Target, the lipid A acyltransferase PagP from Yersinia pseudotuberculosis serotype IB: DTPSVGVSKGQESLQPAAEGNLWQRLIRNVSLAWNSPHQELYIPVNTWHNRWTYDDEKIASYNERPWGVGYGKYRYDEDNNWHSVYAMAFMDSHNRVEPILGYGYQKMWIPGEREGWRFGAGFTASITARYEYHYIPLPLPLPLISIEYNRLSLQTTYIPGTYNNGNVLFTWIRWQF

Starting binder, a nanobody (VHH): EVQLVESGGGLVQPGGSLRLSCAASGFTFSLYYMSWVRQAPGKGLEWIGEISPVGDTYYNPSLKSLVTISRDNSKNTLYLQMNSLRAEDTATYYCTAAIKPLPGMGGIFSYWGQGTTVTVSS

In silico complex, binder last:
């Protein structure tokens, strides 16, 4: 009763033949993840603002343990790289729901069995929509890294910036079910 | 091409009030969080507060009762109203702009003005 890690059989044999431009490969990978039967829950853990580039008072004005939840469909391709399409929702300080939709990709290093440790690095291409922007979609590409074991993953992004802006590590847990 | 130009600084007596303005151009002002930051002579930067694109304000707790931040998106202008000014409020005041694509965290793609100097002295 080994838990499934999200490998999509049959479809992966067609990927070498689809050597179109980068955009065509992205669309294919998004479609394959969207059609995946494998699901995972996203739970925000922490946003960490760099104490060297922020005033303490500004950090105190933020909630570094945001409320939210997300859901994604994932797969590991023939090269064991992780692909996901996901949606997350956060609650802001005015009880407004702030949606995020995205696609994630990570190259994975798997030193042993797939149900063991996995380490990943890659990117996410996301679209956010916030009340403050009248829910106009705003693209947000970000880097990703993860440490994973069996069904549990700790995944982090870095938002670059300057004084009192950016330089944030945003971390969440993914649970594959 | 992006410009943030602060104005309204100058000499003011203790107990007085002053309103600073920041005129913005070269970007879509209505999409940016705007902030005020100050630097007293010989001191580091101090965050005063920020205002969201839709007018939600967030302040440094130690300054909250003394300042009011507002914006007029139709004029691409950010304002800082300061009341009951004291000598320690003498500083260069900077306007900044950033986009916050995610809730509950700091922004990205920041721009800075050159600052306007406020001197509180009798």
């Amino acid at each position: 009763d080994t838990p499934s890690v999200g490998v999509s059989k049959g479809q992966e044999s067609l990927q070498p033949a689809a050597e179109g431009n980068l955009w065509q490969r992205l669309i294919r990978n998004v479609s394959l993840a969207w059609n995946s039967p494998h699901q995972e829950l996203y739970i925000p853990v922490n946003t960490w603002h760099n104490r060297w580039t922020y005033d303490d008072e500004k950090i105190a004005s933020y909630n570094e343990r945001p409320w939210g939840v997300g859901y994604g469909k994932y797969r590991y391709d023939e090269d064991n790289n992780w692909h996901s399409v996901y949606a997350m929702a956060f609650m802001d300080s005015h009880n407004r729901v702030e949606p995020i939709l995205g696609y994630g990709y990570q190259k994975m290093w798997i030193p042993g069995e797939r149900e063991g440790w996995r380490f990943g690095a890659g990117f996410t291409a996301s679209i956010t929509a916030r009340y403050e922007y009248h829910y106009i979609p705003l693209p947000l590409p970000l880097p990703l890294i993860s440490i994973e074991y069996n069904r549990l993953s700790l995944q982090t992004t870095y938002i670059p910036g300057t004084y009192n802006n950016g330089n944030v590590l945003f971390t969440w847990i993914r649970w594959q079910f | 091409e992006v410009q943030l130009v602060e104005s309204g600084g100058g000499l003011v007596q203790p107990g007085g009030s002053l309103r600073l303005s920041c005129a913005a151009s070269g970007f879509t002002f209505s999409l940016y969080y705007m902030s005020w930051v100050r630097q007293a002579p010989g001191k580091g930067l101090e965050w005063i507060g920020e205002i969201s694109p839709v007018g939600d304000t967030y302040y440094n707790p130690s300054l909250k009762s003394l300042v009011t931040i507002s914006r007029d998106n139709s004029k691409n202008t950010l304002y800082l109203q300061m009341n009951s000014l004291r000598a320690e409020d003498t500083a260069t005041y900077y306007c900044t702009a950033a986009i916050k694509p995610l809730p509950g965290m700091g922004g990205i793609f920041s721009y800075w003005g050159q600052g306007t100097t406020v001197t509180v002295s009798s």

The site on PagP includes strands bearing hydrophobic residues (Phe90, Leu140, Phe170), a charged helical stretch (Glu57, Lys58) and loops rich in polar and aromatic side chains (Arg130 to His134, Thr162 to Asn165). Residues are numbered sequentially along each chain, without an antibody numbering scheme. All structures here are predicted, and every outcome is computed from the modelled interface rather than measured.

Each variant is built on the best design so far, called the reference. The first reference is the starting nanobody, which cannot be placed reliably on PagP, so its residues have no contacts to report.

K100R exchanges the binder's Lys100, in CDR3, for another positively charged residue. The variant ranks about level with the reference and is not kept. Its placement on the target remains uncertain.

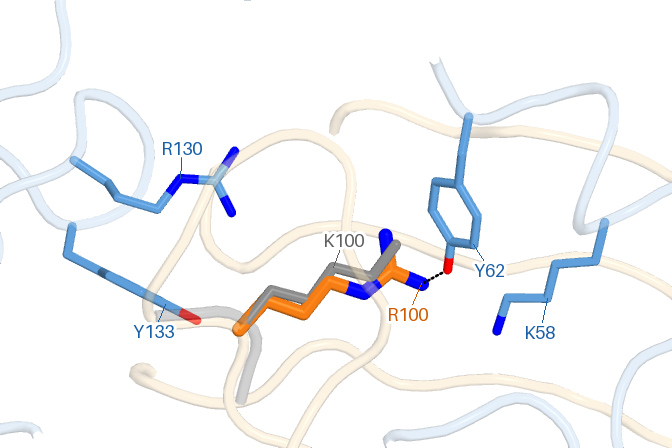
K100R, with the old side chain in gray, the new one in orange, and target residues Lys58, Tyr62, Arg130 and Tyr133 in blue. The close-ups each come from a single predicted structure, whose polar contacts are dashed; some don't hold up in repeat predictions, and the text doesn't count them.

L31N in CDR1 comes with I99L and K100Q in CDR3. Predicted affinity hardly moves, and the reference stays. This variant does have a readable pose: Asn31 and Leu99 rest against target Tyr133, and the Gln100 backbone hydrogen-bonds to target Arg130 and Tyr133. Plausible contacts need not bring a higher rank.

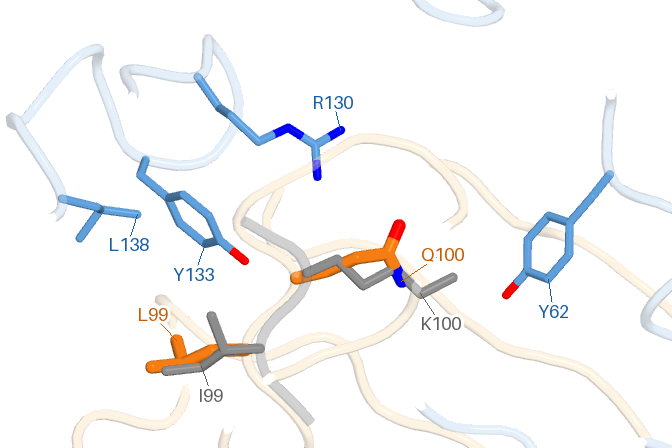
K100Q and I99L beside target Tyr62, Arg130, Tyr133 and Leu138.

S110Q puts a longer polar side chain near the end of CDR3. It scores about the same as the reference and is set aside, with no dependable pose to interpret.

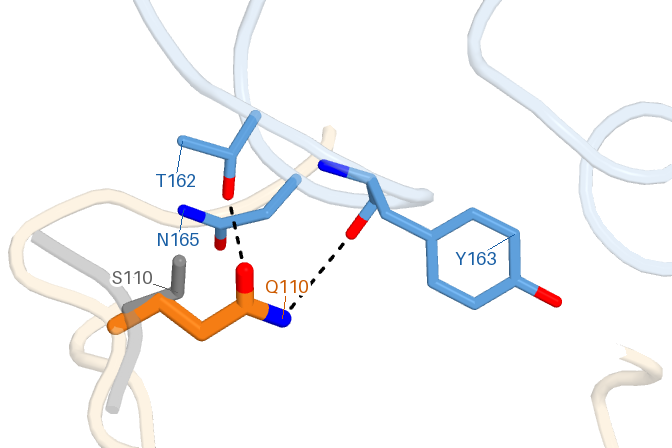
S110Q with target Thr162, Tyr163 and Asn165.

L102F and P103D bring an aromatic ring and a negative charge to the middle of CDR3. The ranking is essentially unchanged, so the pair is not adopted. The binding geometry is still unresolved.

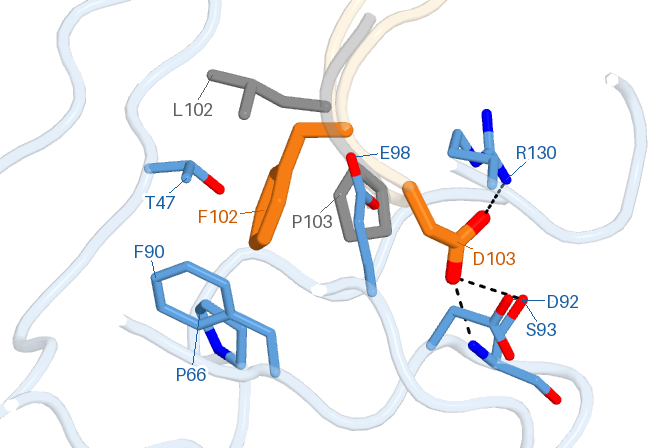
L102F and P103D near target Phe90, Asp92, Ser93, Glu98 and Arg130.

P103Q replaces the same CDR3 proline with a flexible, neutral residue. Expected binding stays about where it was, as does the reference. Removing the proline's backbone constraint in this way does not settle the pose.

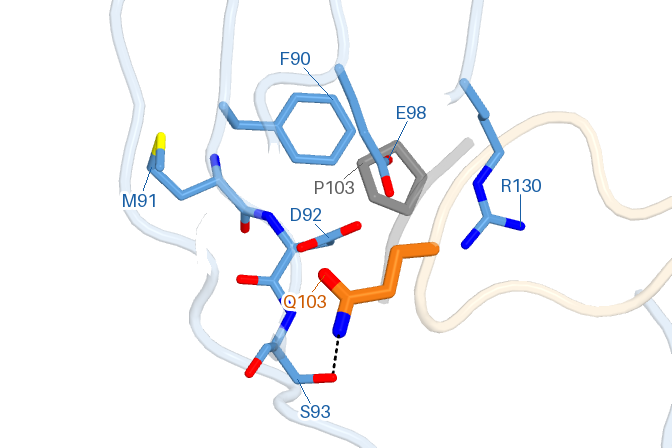
P103Q near target Asp92, Ser93, Glu98 and Arg130.

V54E adds an acid to CDR2, while M105F puts a rigid ring in place of a pliable CDR3 side chain. Predicted affinity falls, and both swaps are dropped. Without a reliable structure, the cause is unclear.

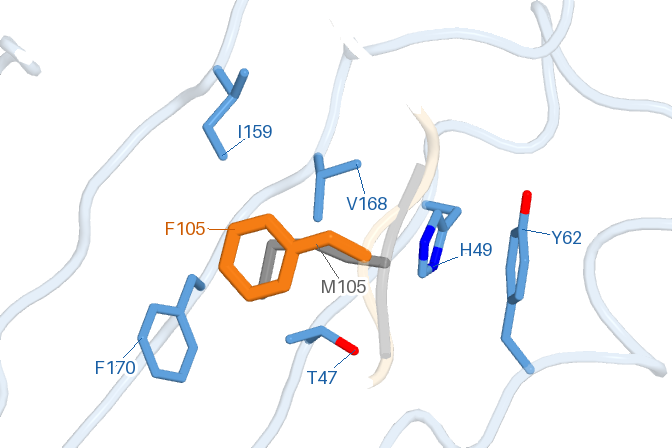
M105F among target Thr47, His49, Ile159, Val168 and Phe170.

S35Y, E50S and P103Y alter CDR1, CDR2 and CDR3 respectively, adding bulky rings and removing a charge. This variant ranks lower than the reference and is discarded. It offers no trustworthy contacts to explain why.

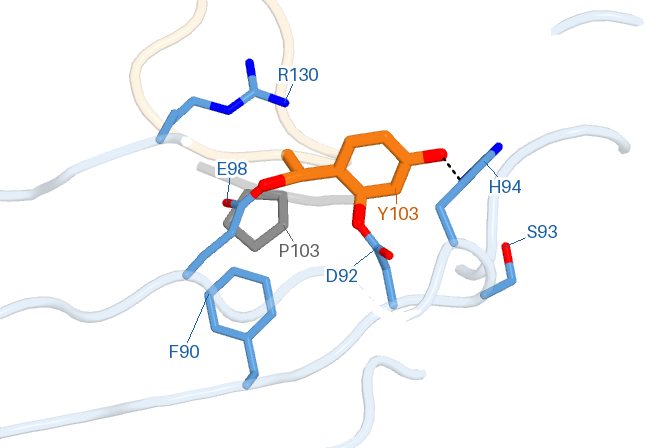
P103Y with target Phe90, Asp92, His94 and Arg130.

Y58L trades a CDR2 tyrosine for a smaller, aliphatic residue. The variant is expected to be a weaker binder, though with some doubt, and is not kept. Its position on PagP is undetermined.

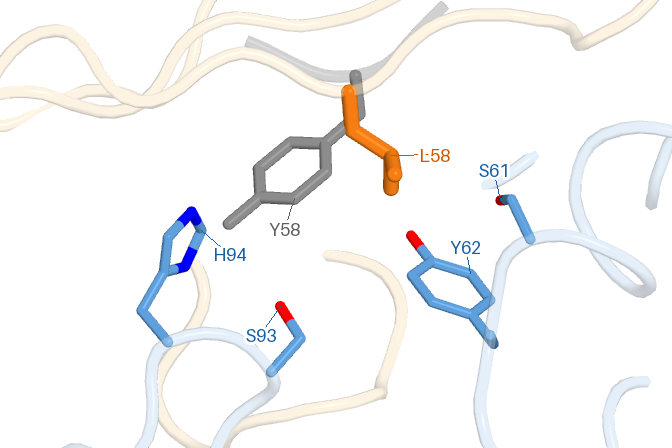
Y58L beside target Ser61, Tyr62, Ser93 and His94.

V54R gives CDR2 a long, positively charged side chain. It scores on a par with the reference, which stands. No clear pose emerges.

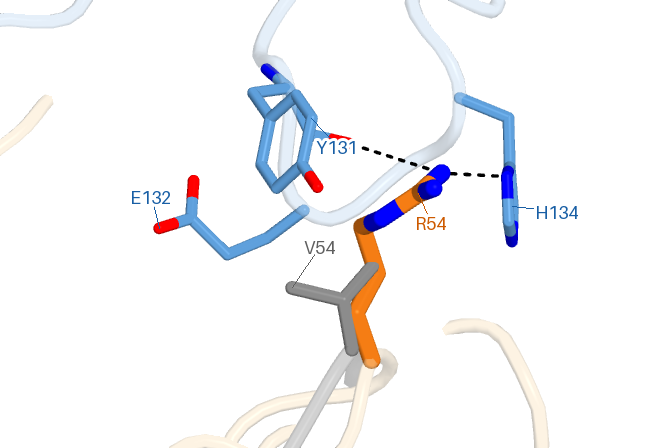
V54R near target Tyr131, Glu132 and His134.

E50N and V54L neutralize an acid and enlarge a hydrophobic residue, both in CDR2. The pair scores below the reference and is dropped. Again the model is too uncertain to supply a structural reason.

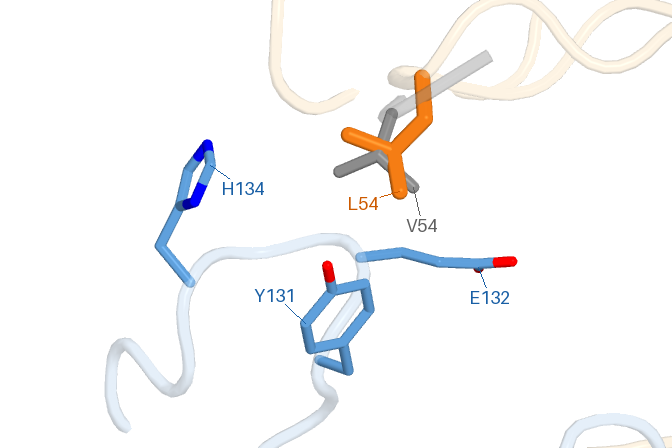
V54L near target Tyr131, Glu132 and His134.

A98N, P103D and G104F introduce an amide, an acid and an aromatic ring into CDR3. Predicted affinity rises, and this variant becomes the reference, now with a defined pose. Phe104 lies against target Thr47, Pro66, Phe90 and Phe170, and its backbone hydrogen-bonds to Thr47. Asp103 forms a salt bridge with target Arg130, hydrogen-bonds to the side chain and backbone of Ser93, and contacts Asp92. Its own backbone bonds to target Glu98, although this leaves like charges close together. Asn98 only grazes target Asn165.

A likely reading is that the ring covers a hydrophobic patch that glycine cannot, while the aspartate secures the loop next to it. P103D brought no gain when paired with L102F, so any benefit seems to depend on context, and no single swap can take the credit.

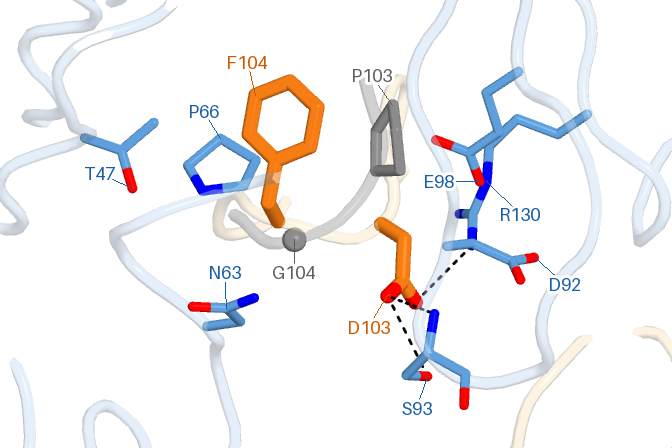
P103D and G104F with target Thr47, Pro66, Asp92, Ser93, Glu98 and Arg130.

Y58D changes a CDR2 tyrosine that just brushes target His94, and L102F changes a CDR3 leucine resting on target Ile100 and Thr128. The variant ranks higher, and both swaps are carried forward. Asp58 hydrogen-bonds to target Ser61, and Phe102 meets target Phe90, Thr128 and Leu140. Nearby, binder Pro101 gains contact with target Leu138, and binder Met105 with target Thr47. The larger ring may fit the hydrophobic strand surface better once CDR3 is seated, which would square with its earlier neutral showing, but Asp58 could also account for the gain.

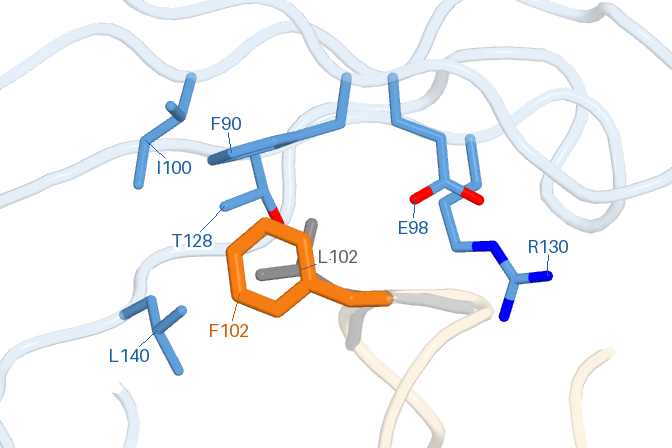
L102F among target Phe90, Ile100, Thr128 and Leu140.

Y33F in CDR1 is paired with K100P in CDR3. In the reference, Tyr33 hydrogen-bonds to target Arg130 and leans on Tyr133. Binder Lys100 touches and hydrogen-bonds to target Tyr62, sits near the like-charged Lys58, and bonds through its backbone to Arg130 and Tyr133. The variant is expected to be a stronger binder and takes over as the reference.

Phe33 now lies against target Arg130, Glu132 and Tyr133. Pro100 keeps the backbone bonds while shedding both the Tyr62 contacts and the close approach to Lys58. The backbone of binder Phe102 gains a bond to target Arg130, whereas binder Leu31 and Pro101 lose touch with target Tyr133 and Leu138, respectively. Less charge repulsion and a stiffer loop may help, as may the packing of Phe33. The earlier variant containing K100Q also removed the charge, without a gain, so charge alone is a doubtful explanation.

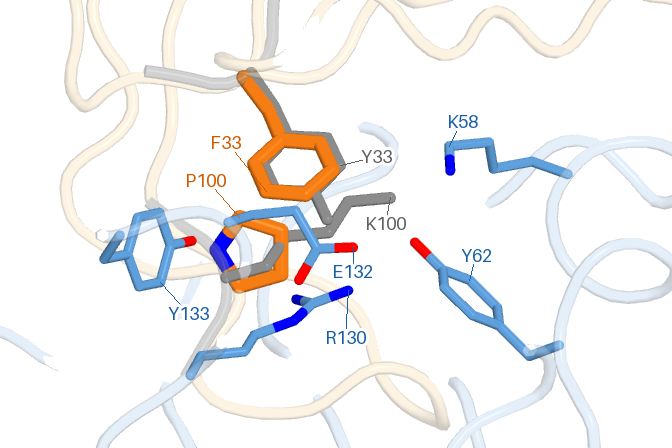
K100P and Y33F with target Lys58, Tyr62, Arg130, Glu132 and Tyr133.

E50W in CDR2 comes with P101G and F104Q in CDR3. In the reference, Glu50 forms a salt bridge with target Lys58, Pro101 rests on target Leu140, and Phe104 covers target Thr47, Pro66, Phe90 and Phe170. Predicted affinity falls steeply, and the reference is retained. The nanobody can no longer be placed with confidence. Loss of the charge pair, a looser loop and a polar group facing a hydrophobic patch are all plausible causes, and this variant cannot separate them.

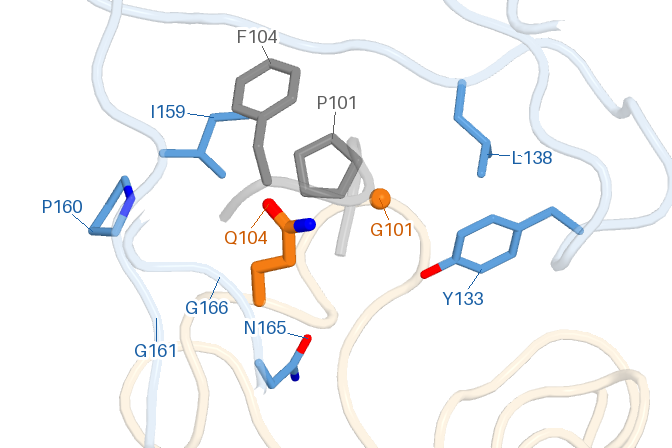
F104Q and P101G, with the old binder laid onto the new pose, near target Tyr133, Leu138, Ile159 and Asn165.

S110Q is tried on the current reference, where CDR3 Ser110 hydrogen-bonds to target Thr162 and touches Asn165. It scores slightly above the reference and is kept. Gln110 preserves those contacts and adds a hydrogen bond to the backbone of target Tyr163, while binder Asn98 now bonds to target Asn165. Glutamine's longer reach probably explains the small gain. The same swap made no clear difference in the starting nanobody, suggesting that it helps only when CDR3 is already in position.

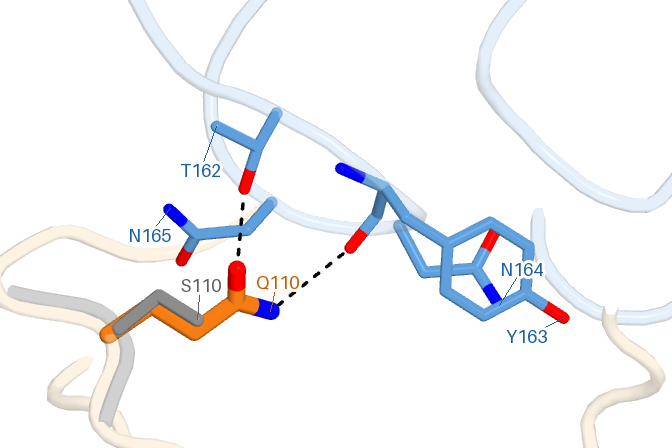
S110Q beside target Thr162, Tyr163, Asn164 and Asn165.

The best design overall carries Y33F, Y58D, A98N, K100P, L102F, P103D, G104F and S110Q. It ranks far higher than the start, and its interface is predicted with moderate confidence.

Final sequence: EVQLVESGGGLVQPGGSLRLSCAASGFTFSLYFMSWVRQAPGKGLEWIGEISPVGDTDYNPSLKSLVTISRDNSKNTLYLQMNSLRAEDTATYYCTANIPPFDFMGGIFQYWGQGTTVTVSS

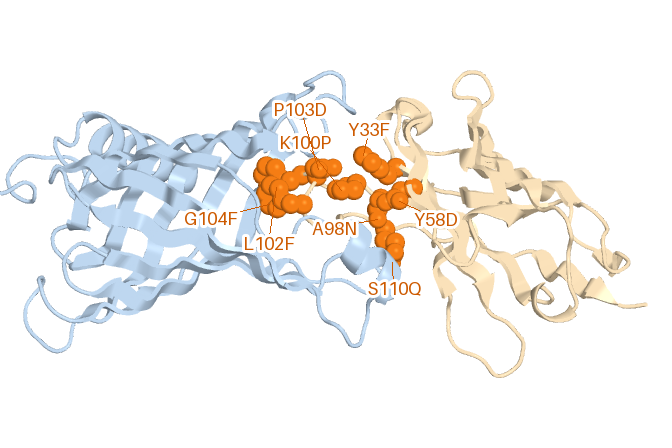
The whole final complex, with the target in pale blue, the binder in pale orange, and side chains that differ from the start as orange spheres.

Against PagP, the predictions favor a binder whose CDR3 carries much of the interface. They favor aromatic rings at binder positions 102 and 104, on the hydrophobic surface around target Phe90, flanked by nonpolar Pro101 and Met105. Between the rings, a short acid at 103 pairs with target Arg130 and Ser93. Position 100 engages through its backbone and accommodates proline, while amides at 98 and 110 hydrogen-bond to the target loop from Thr162 to Asn165, with a slight advantage for glutamine at 110.

Outside CDR3, the favored design has a phenyl ring at 33 against target Tyr133, an acid at 50 opposite target Lys58, and aspartate at 58. Its unchanged framework residues Val37, Leu45, Trp47 and Trp112 engage target Tyr163. The predictions argue against stripping Glu50, Pro101 and Phe104 together, and every variant that replaced Glu50 ranks lower, though always alongside other swaps. Most gains also came in groups, so these preferences are best supported as combinations.